# Mutating a minibinder against a YfbM family protein

The target was a YfbM family protein from *Bacillus badius*.

Target sequence: MGMIASYHRISTEQLEHLIAQPEAVEIFLYETEEVSEKEVDIDKAWHGIYFLLTGEGELGAADSLAGDAILGGKPLGEDLGMGPCRYLSAAGVKEIADTLNSISASSLSARFDAKAFNEAEIYPMYSEWTEADKAYLLDNYEELVRYFAEAARHEEGMLLLIQ

Starting binder: NNLTPGERAKLKRKTRLKLNMLLRNADRSLAKIRAAGVKRRGDDEREKTYAEQIPVILKLRADLGNGKVDPVDAAAQAVEIHDKVIPP

Structure prediction before any mutation:
């Protein structure tokens, strides 16, 4: 069973409600049946992007605002597969958005090292990481940067999860 | 079976929410593939899988909601669908 990272923009008012009533998190995330522009995913790219950003193979190992874009923030609610959903305040979103804006996809491209990816056992643990896999990671990174910037522009918080 | 009525209701709710998650992922991914100017390797296989599984998800969700499928069976089917839509 594969794992994807998803991100859900949330107003400060709605976030405060979920912090007060964490049992409502899954309902907030998935009660609506249709795709929303307030939701994005980066597919299976989360671990590779984290490694490119931080040099660490374990989520949360780095003390890094850039790494926090992947699965930072504070836990909220039940375990949804790889731990609970996490949340960022609007201020946290803005900090991360500003940090990501300073880190170009080309600078991450320069960090790509297929052997290091295999040694760090980066999900989904391809036997050989290729230039096409690098492009896949960088395309998802740029989408994530745009999404954080959009949330910051609207002064929104964020829910982050891997499922 | 071994579930209390409360446990069965909780499983039904969690299964419905999982099916909504899977449906939204499949819809978004299919739309991205179809809108792409240049297809990546594997996109033809992924597009076929999403197109096949979207109606399966919709039917299972409807059958779960109207009581035509037992929540335990629906949960097992949702795991199988998850593995197809989001493979390792």
């Amino acid at each position: 069973m594969g794992m994807i990272a998803s991100y859900h923009r949330i107003s400060t008012e709605q976030l405060e409600h979920l912090i007060a009533q964490p049992e409502a998190v899954e309902i907030f995330l998935y009660e609506t049946e249709e795709v929303s522009e307030k939701e994005v995913d980066i597919d299976k790219a989360w671990h590779g992007i984290y490694f490119l950003l931080t040099g660490e193979g374990e989520l949360g190992a780095a003390d890094s605002l850039a790494g926090d874009a992947i699965l930072g923030g504070k836990p909220l609610g039940e375990d949804l597969g790889m731990g609970p959903c996490r949340y960022l305040s609007a201020a946290g979103v803005k900090e991360i958005a500003d940090t990501l804006n300073s880190i170009s996809a080309s600078s991450l491209s320069a960090r790509f090292d297929a052997k290091a990816f295999n040694e760090a056992e980066i999900y989904p643990m391809y036997s050989e990481w290729t230039e096409a896999d690098k492009a896949y990671l960088l395309d998802n990174y740029e989408e994530l940067v745009r999404y954080f910037a959009e949330a910051a522009r609207h002064e929104e918080g964020m829910l982050l999860l891997i499922q | 079976n071994n579930l209390t009525p409360g446990e069965r209701a909780k499983l039904k709710r969690k299964t419905r929410l999982k099916l909504n998650m899977l449906l939204r992922n499949a819809d978004r991914s299919l739309a991205k593939i179809r809108a792409a100017g240049v297809k990546r390797r594997g996109d033809d296989e992924r597009e076929k899988t999403y197109a096949e599984q979207i109606p399966v998800i919709l039917k299972l969700r409807a059958d779960l909601g109207n009581g035509k499928v037992d929540p335990v069976d629906a949960a097992a089917q949702a795991v199988e669908i998850h593995d197809k839509v989001i493979p390792p």

All structures and binding outcomes here are computational predictions, not assay results.

## N20R and P87F

Predicted binding after N20R and P87F was weaker than for the starting design, which remained the reference, the best design so far. The binder's Asn20 had hydrogen-bonded to the backbone of target Tyr30, whereas Arg20 reached target Thr32, Glu34 and Glu39. Binder Phe87 lost proline's backbone hydrogen bond to target Lys44. The whole binder shifted, and either mutation could have been responsible.

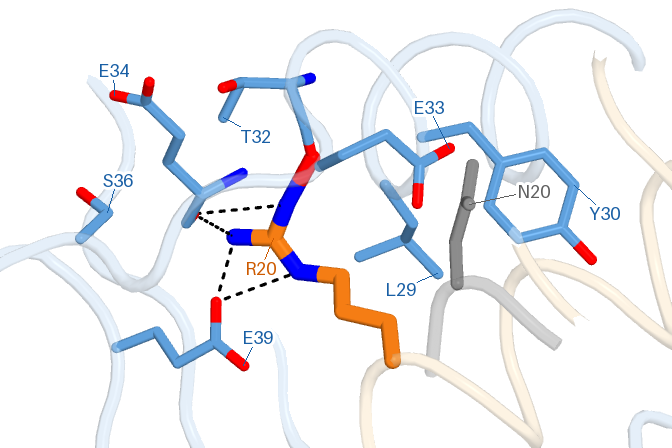
N20R near target Tyr30, Thr32, Glu34 and Glu39, with the old side chain gray, the new one orange and target residues blue. Here and below, any dashes link polar atoms that lie close in one sampled model; the text goes by what most predictions agree on, which may be fewer bonds.

## R28L and K32N

After R28L and K32N, the computed affinity was far lower. The binder's Arg28 had formed salt bridges with target Glu39 and Asp41, and its Lys32 with target Glu143. The mutant could not be placed reliably, plausibly because neutral side chains cannot complement this acidic surface.

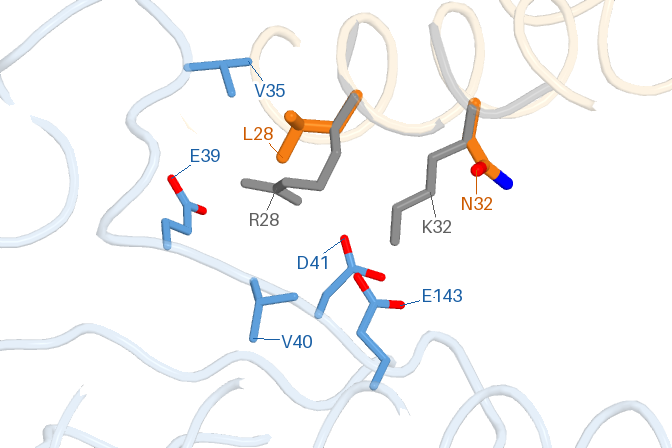
R28L and K32N, overlaid on the reference pose, near target Glu39, Asp41 and Glu143.

## R16Y and N20D

Modelled binding after R16Y and N20D was on par with that of the reference. Binder position 16 traded a salt bridge with target Glu31 for packing against target Tyr30, while binder Asp20 made no lasting contact. Gains elsewhere, including a salt bridge from binder Arg13 to target Glu26, may have offset the losses.

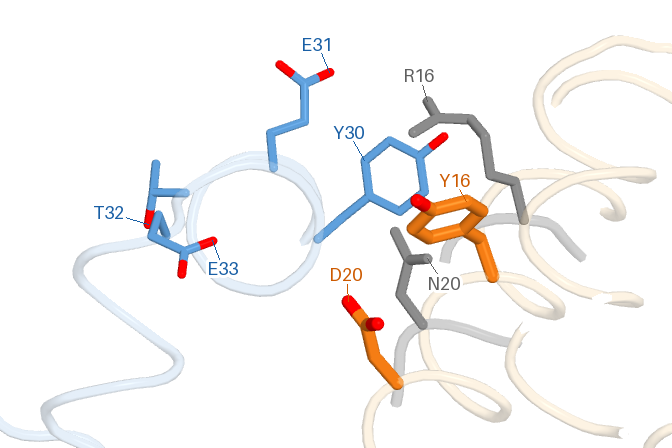
N20D and R16Y beside target Tyr30, Glu31 and Glu33.

## R24W and D83M

With R24W and D83M, recognition of the target was predicted to deteriorate. Binder Arg24 had hydrogen-bonded to the target backbone at Leu29 and Thr32 and paired with Glu39. Tryptophan lay against target Ser6 and Glu39 through Asp41 instead, hydrogen-bonding to Glu39 but offering no charge. Binder Met83 lost aspartate's hydrogen bond to the backbone of target Met1, though the missing charge at 24 seems the likelier cost.

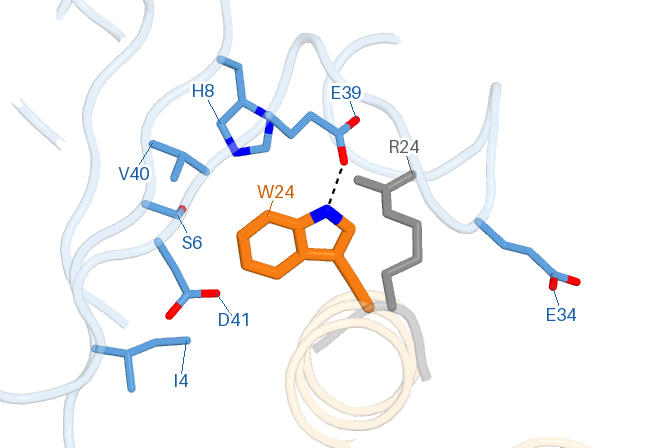
R24W with target Ser6, Glu39, Val40 and Asp41.

## M21Q and R24E

The prediction for M21Q and R24E was a setback. Binder Gln21 kept methionine's contact with target Tyr30 and added Gln163. Binder Glu24, however, gave up arginine's hydrogen bonds and put a negative charge near target Glu39, probably turning attraction into repulsion.

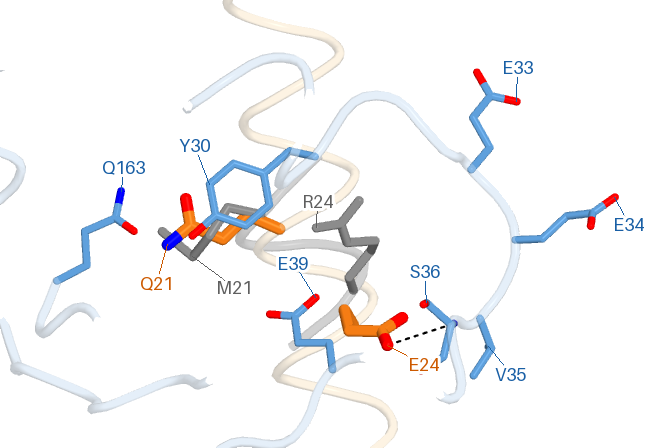
R24E and M21Q among target Tyr30, Val35, Glu39 and Gln163.

## D27K and R41P

Predicted binding after D27K and R41P was stronger, and this mutant became the reference. Binder Asp27 had only grazed target Val35, whereas lysine packed against it. Replacing an acid with a base near target Glu33 may also have helped. Neither arginine nor proline at binder position 41 held a steady contact, but proline might have stiffened that loop, so the credit cannot be assigned.

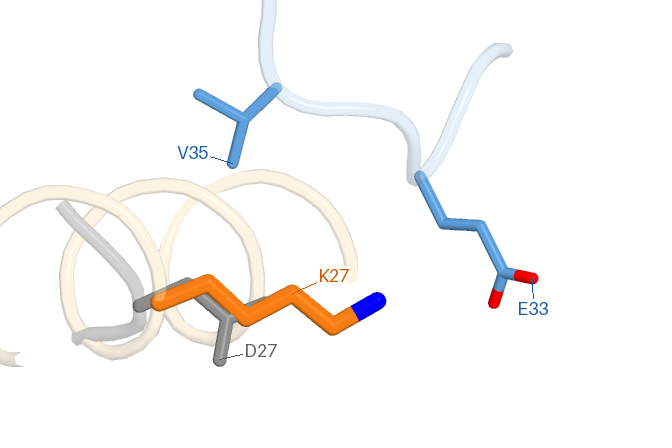
D27K beside target Glu33 and Val35.

## R16K and K18W

After R16K and K18W, the computed affinity was about the same, and neither was kept. Binder Lys16 lost arginine's salt bridge with target Glu31, while binder Trp18 rested against target Met1, which lysine had scarcely reached. These changes may have been minor or may have cancelled.

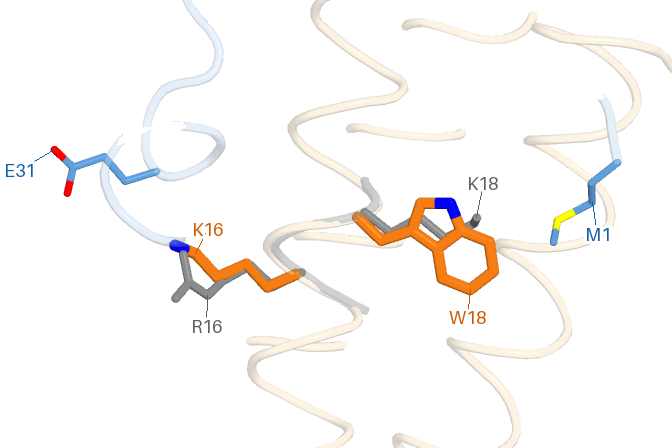
K18W and R16K with target Met1 and Glu31.

## N25I

Modelled binding after N25I roughly matched that of the reference. Binder Asn25 had only brushed target Ile4 and Asp41. Isoleucine packed against Ile4, but this hydrophobic contact alone apparently added little, and asparagine stayed.

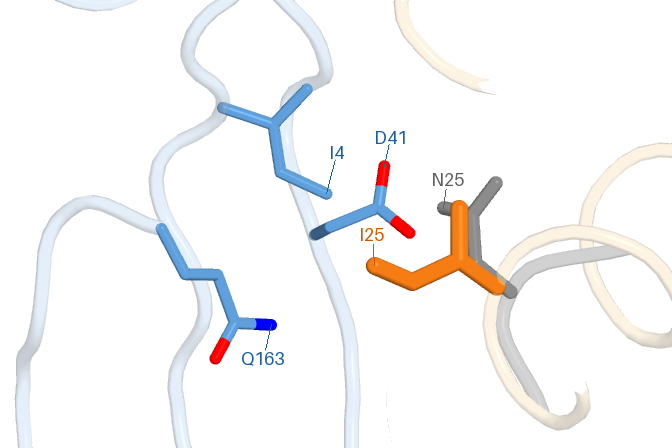
N25I near target Ile4, Asp41 and Gln163.

## R13L and R40Y

With R13L and R40Y, recognition was predicted to improve, and both were carried forward. Binder Arg40 had formed a salt bridge with target Asp139. Tyrosine hydrogen-bonded to the same residue and laid its ring against target Tyr136, a plausible benefit. Binder position 13 made only glancing contact before and after, but nearby binder Leu17 gained packing with target Ile27, so either mutation may have contributed.

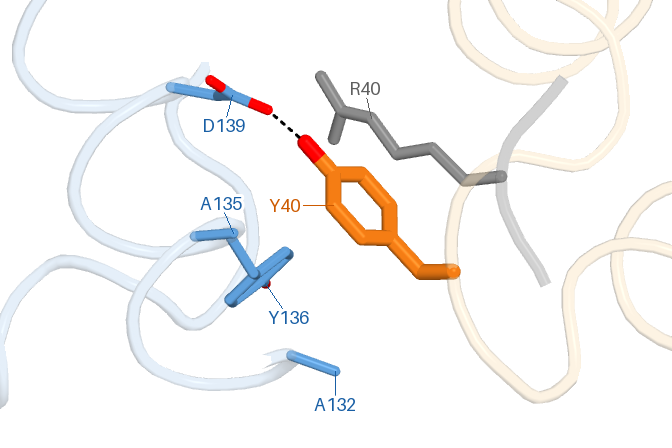
R40Y with target Tyr136 and Asp139.

## K27H and D83T

K27H and D83T amounted to a neutral change in predicted binding and were not kept. Binder His27 lost lysine's salt bridge with target Glu33 and most of its contact with Val35. Binder Thr83 still touched target Met1, without aspartate's hydrogen bond. The contacts do not explain why these losses cost so little.

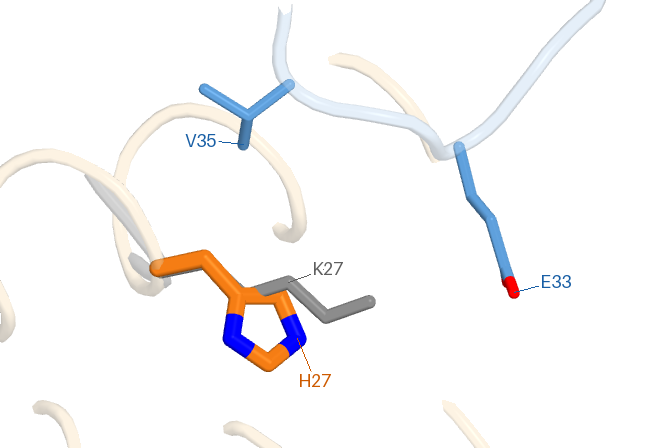
K27H next to target Glu33 and Val35.

## R28Y

Predicted binding after R28Y was far weaker, and no reliable bound arrangement emerged. This single mutation isolated the importance of binder Arg28. A bulky, neutral ring presumably could not replace its salt bridges to target Glu39 and Asp41.

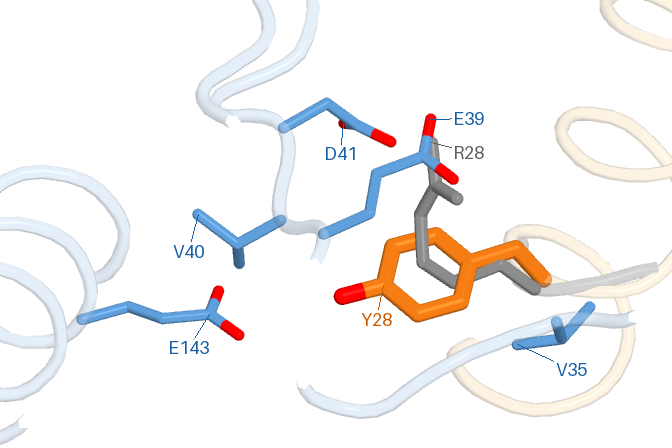
R28Y, overlaid on the reference pose, near target Glu39 and Asp41.

## R24K and R61E

After R24K and R61E, the computed affinity was essentially unchanged, so the reference stood. Binder Lys24 kept the salt bridge with target Glu39 and hydrogen-bonded to the target backbone at Glu34 instead of Leu29 and Thr32. Set beside the tryptophan and glutamate mutants, this suggested that positive charge mattered most there. Binder Glu61 replaced a salt bridge to target Glu33 with a like-charge pairing, at no evident net cost.

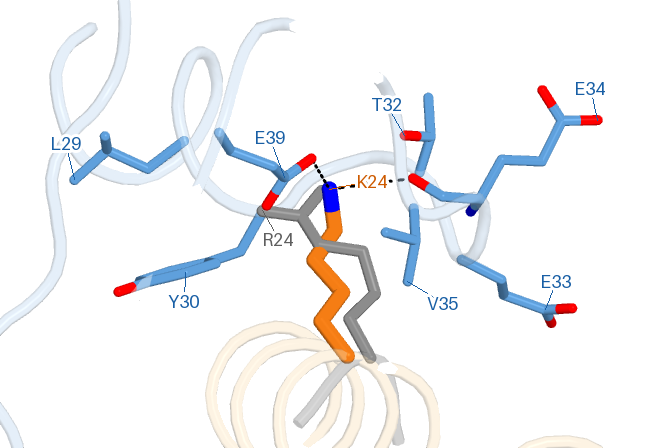
R24K among target Leu29, Thr32, Glu34 and Glu39.

## R28K and H82S

Modelled binding after R28K and H82S was worse than that of the reference. Binder Lys28 paired with target Asp41 but no longer with Glu39. Binder Ser82 lost histidine's hydrogen bond to the backbone of target Gly2 and most of its packing against Met1. Either loss could have mattered.

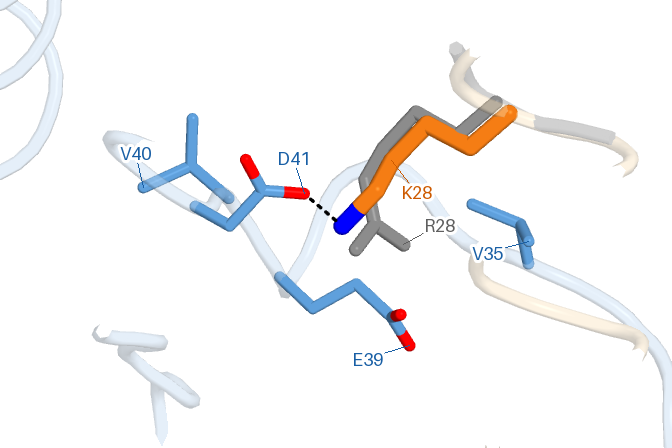
R28K with target Val35, Glu39, Val40 and Asp41.

## R28K and H82W

With R28K and H82W, recognition was expected to deteriorate. Binder Trp82 preserved the contacts with target Met1 and Gly2, yet binder Lys28 again missed target Glu39. This pointed toward position 28, where arginine's broad guanidinium group probably spanned neighboring acids better than lysine's amine could.

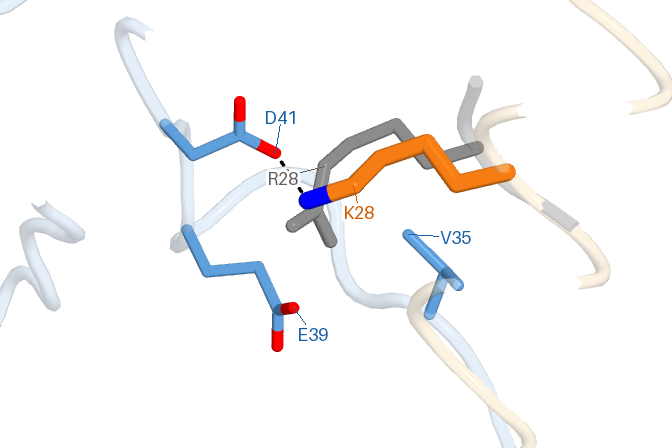
R28K beside target Val35, Glu39 and Asp41.

## N25Y

The prediction for N25Y was an improvement, and the mutant became the reference. Where binder Asn25 had made only slight contact, tyrosine packed against target Ile4 and Asp41 and hydrogen-bonded to Asp43. Since isoleucine had brought no gain, the benefit likely came from tyrosine's longer reach and polar tip.

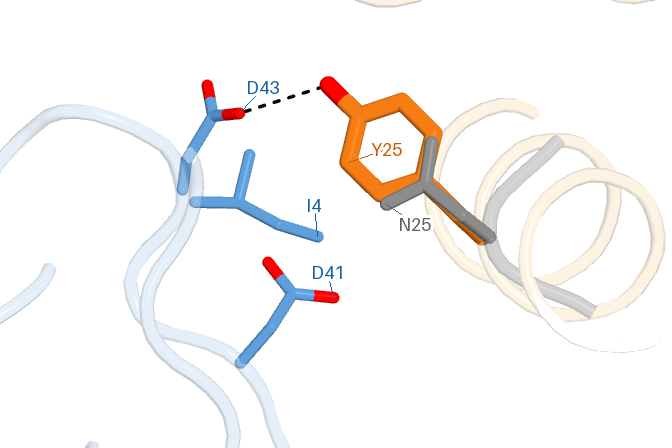
N25Y with target Ile4, Asp41 and Asp43.

## V79R and H82W

Predicted binding after V79R and H82W was about the same, and neither was adopted. Binder Arg79 leaned on target Met1, which valine had hardly touched. Binder Trp82 kept histidine's contacts and added target Gln163. Its apparent tolerance here further implicated R28K in the earlier setback.

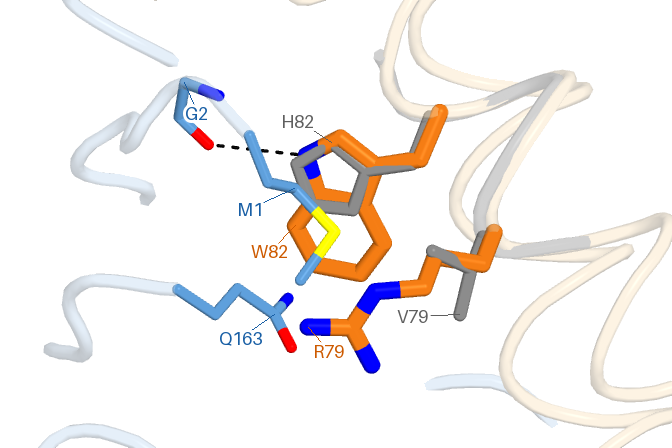
H82W and V79R near target Met1, Gly2 and Gln163.

## M21R and Y25E

After M21R and Y25E, the computed affinity was far lower. Binder Arg21 retained methionine's packing against target Tyr30 and Gln163 and added a hydrogen bond to the latter's backbone. Binder Glu25 lost tyrosine's contacts and brought a negative charge close to target Asp41. That seems the likelier cause, though neither mutation was tested alone.

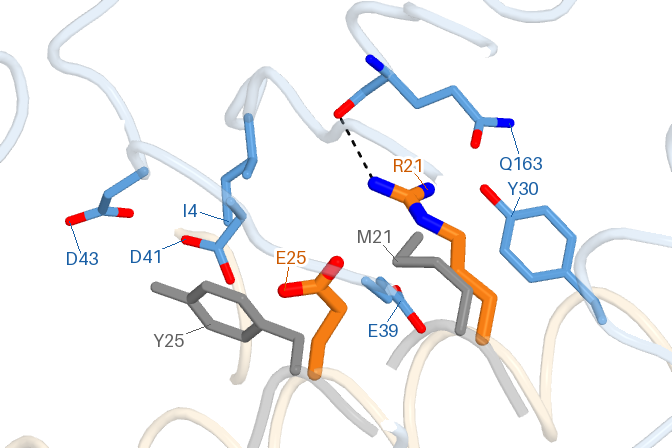
M21R and Y25E among target Ile4, Tyr30, Asp41, Asp43 and Gln163.

## R16K

Modelled binding after R16K was on par with that of the reference, which was retained. Arginine and lysine at binder position 16 both merely skimmed target Glu31, so there was probably little to gain or lose.

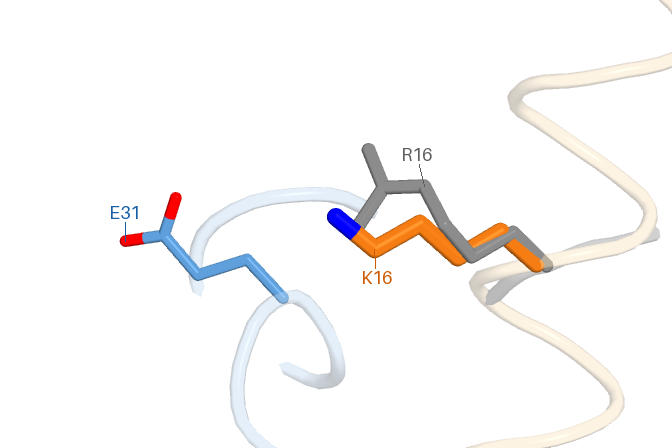
R16K near target Glu31.

## What the predictions favor

The best design carried R13L, N25Y, D27K, R40Y and R41P, and its predicted binding was far better than that of the starting binder.

Final sequence: NNLTPGERAKLKLKTRLKLNMLLRYAKRSLAKIRAAGVKYPGDDEREKTYAEQIPVILKLRADLGNGKVDPVDAAAQAVEIHDKVIPP

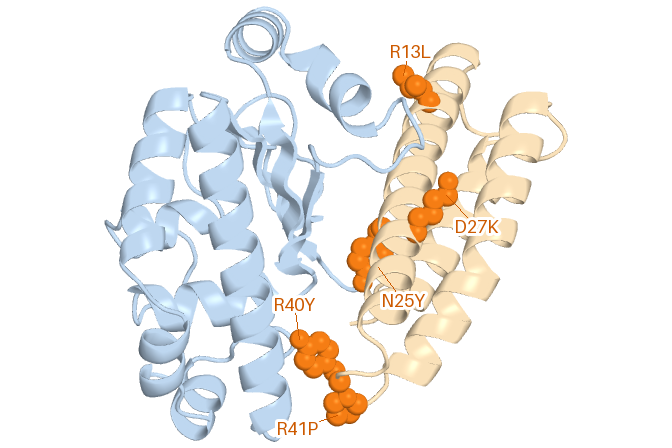
The final complex, with the target pale blue, the binder pale orange and side chains that differ from the start as orange spheres.

The predictions favor a binder whose first helix presents positive charge to this acidic target. The clearest preference is for arginine at binder position 28, bridging target Glu39 and Asp41. Binder position 24 appears to accept arginine or lysine, each pairing with target Glu39 and hydrogen-bonding to the target backbone.

Tyrosine is favored at binder position 25, where it combines packing with a hydrogen bond to target Asp43. Binder Tyr40 does much the same at target Tyr136 and Asp139, although it, like binder Leu13, Lys27 and Pro41, was only introduced as part of a pair. Binder Leu17, Asn20 and Met21 cover target Tyr30, while binder His82, Asp83 and Ile86 hold the target's N-terminus, and both patches tolerated some substitution.

The changes to avoid, by these predictions, are replacing binder Arg28, even with lysine, removing the positive charge at binder position 24, and placing an acid at binder position 24 or 25, close to target Glu39 and Asp41.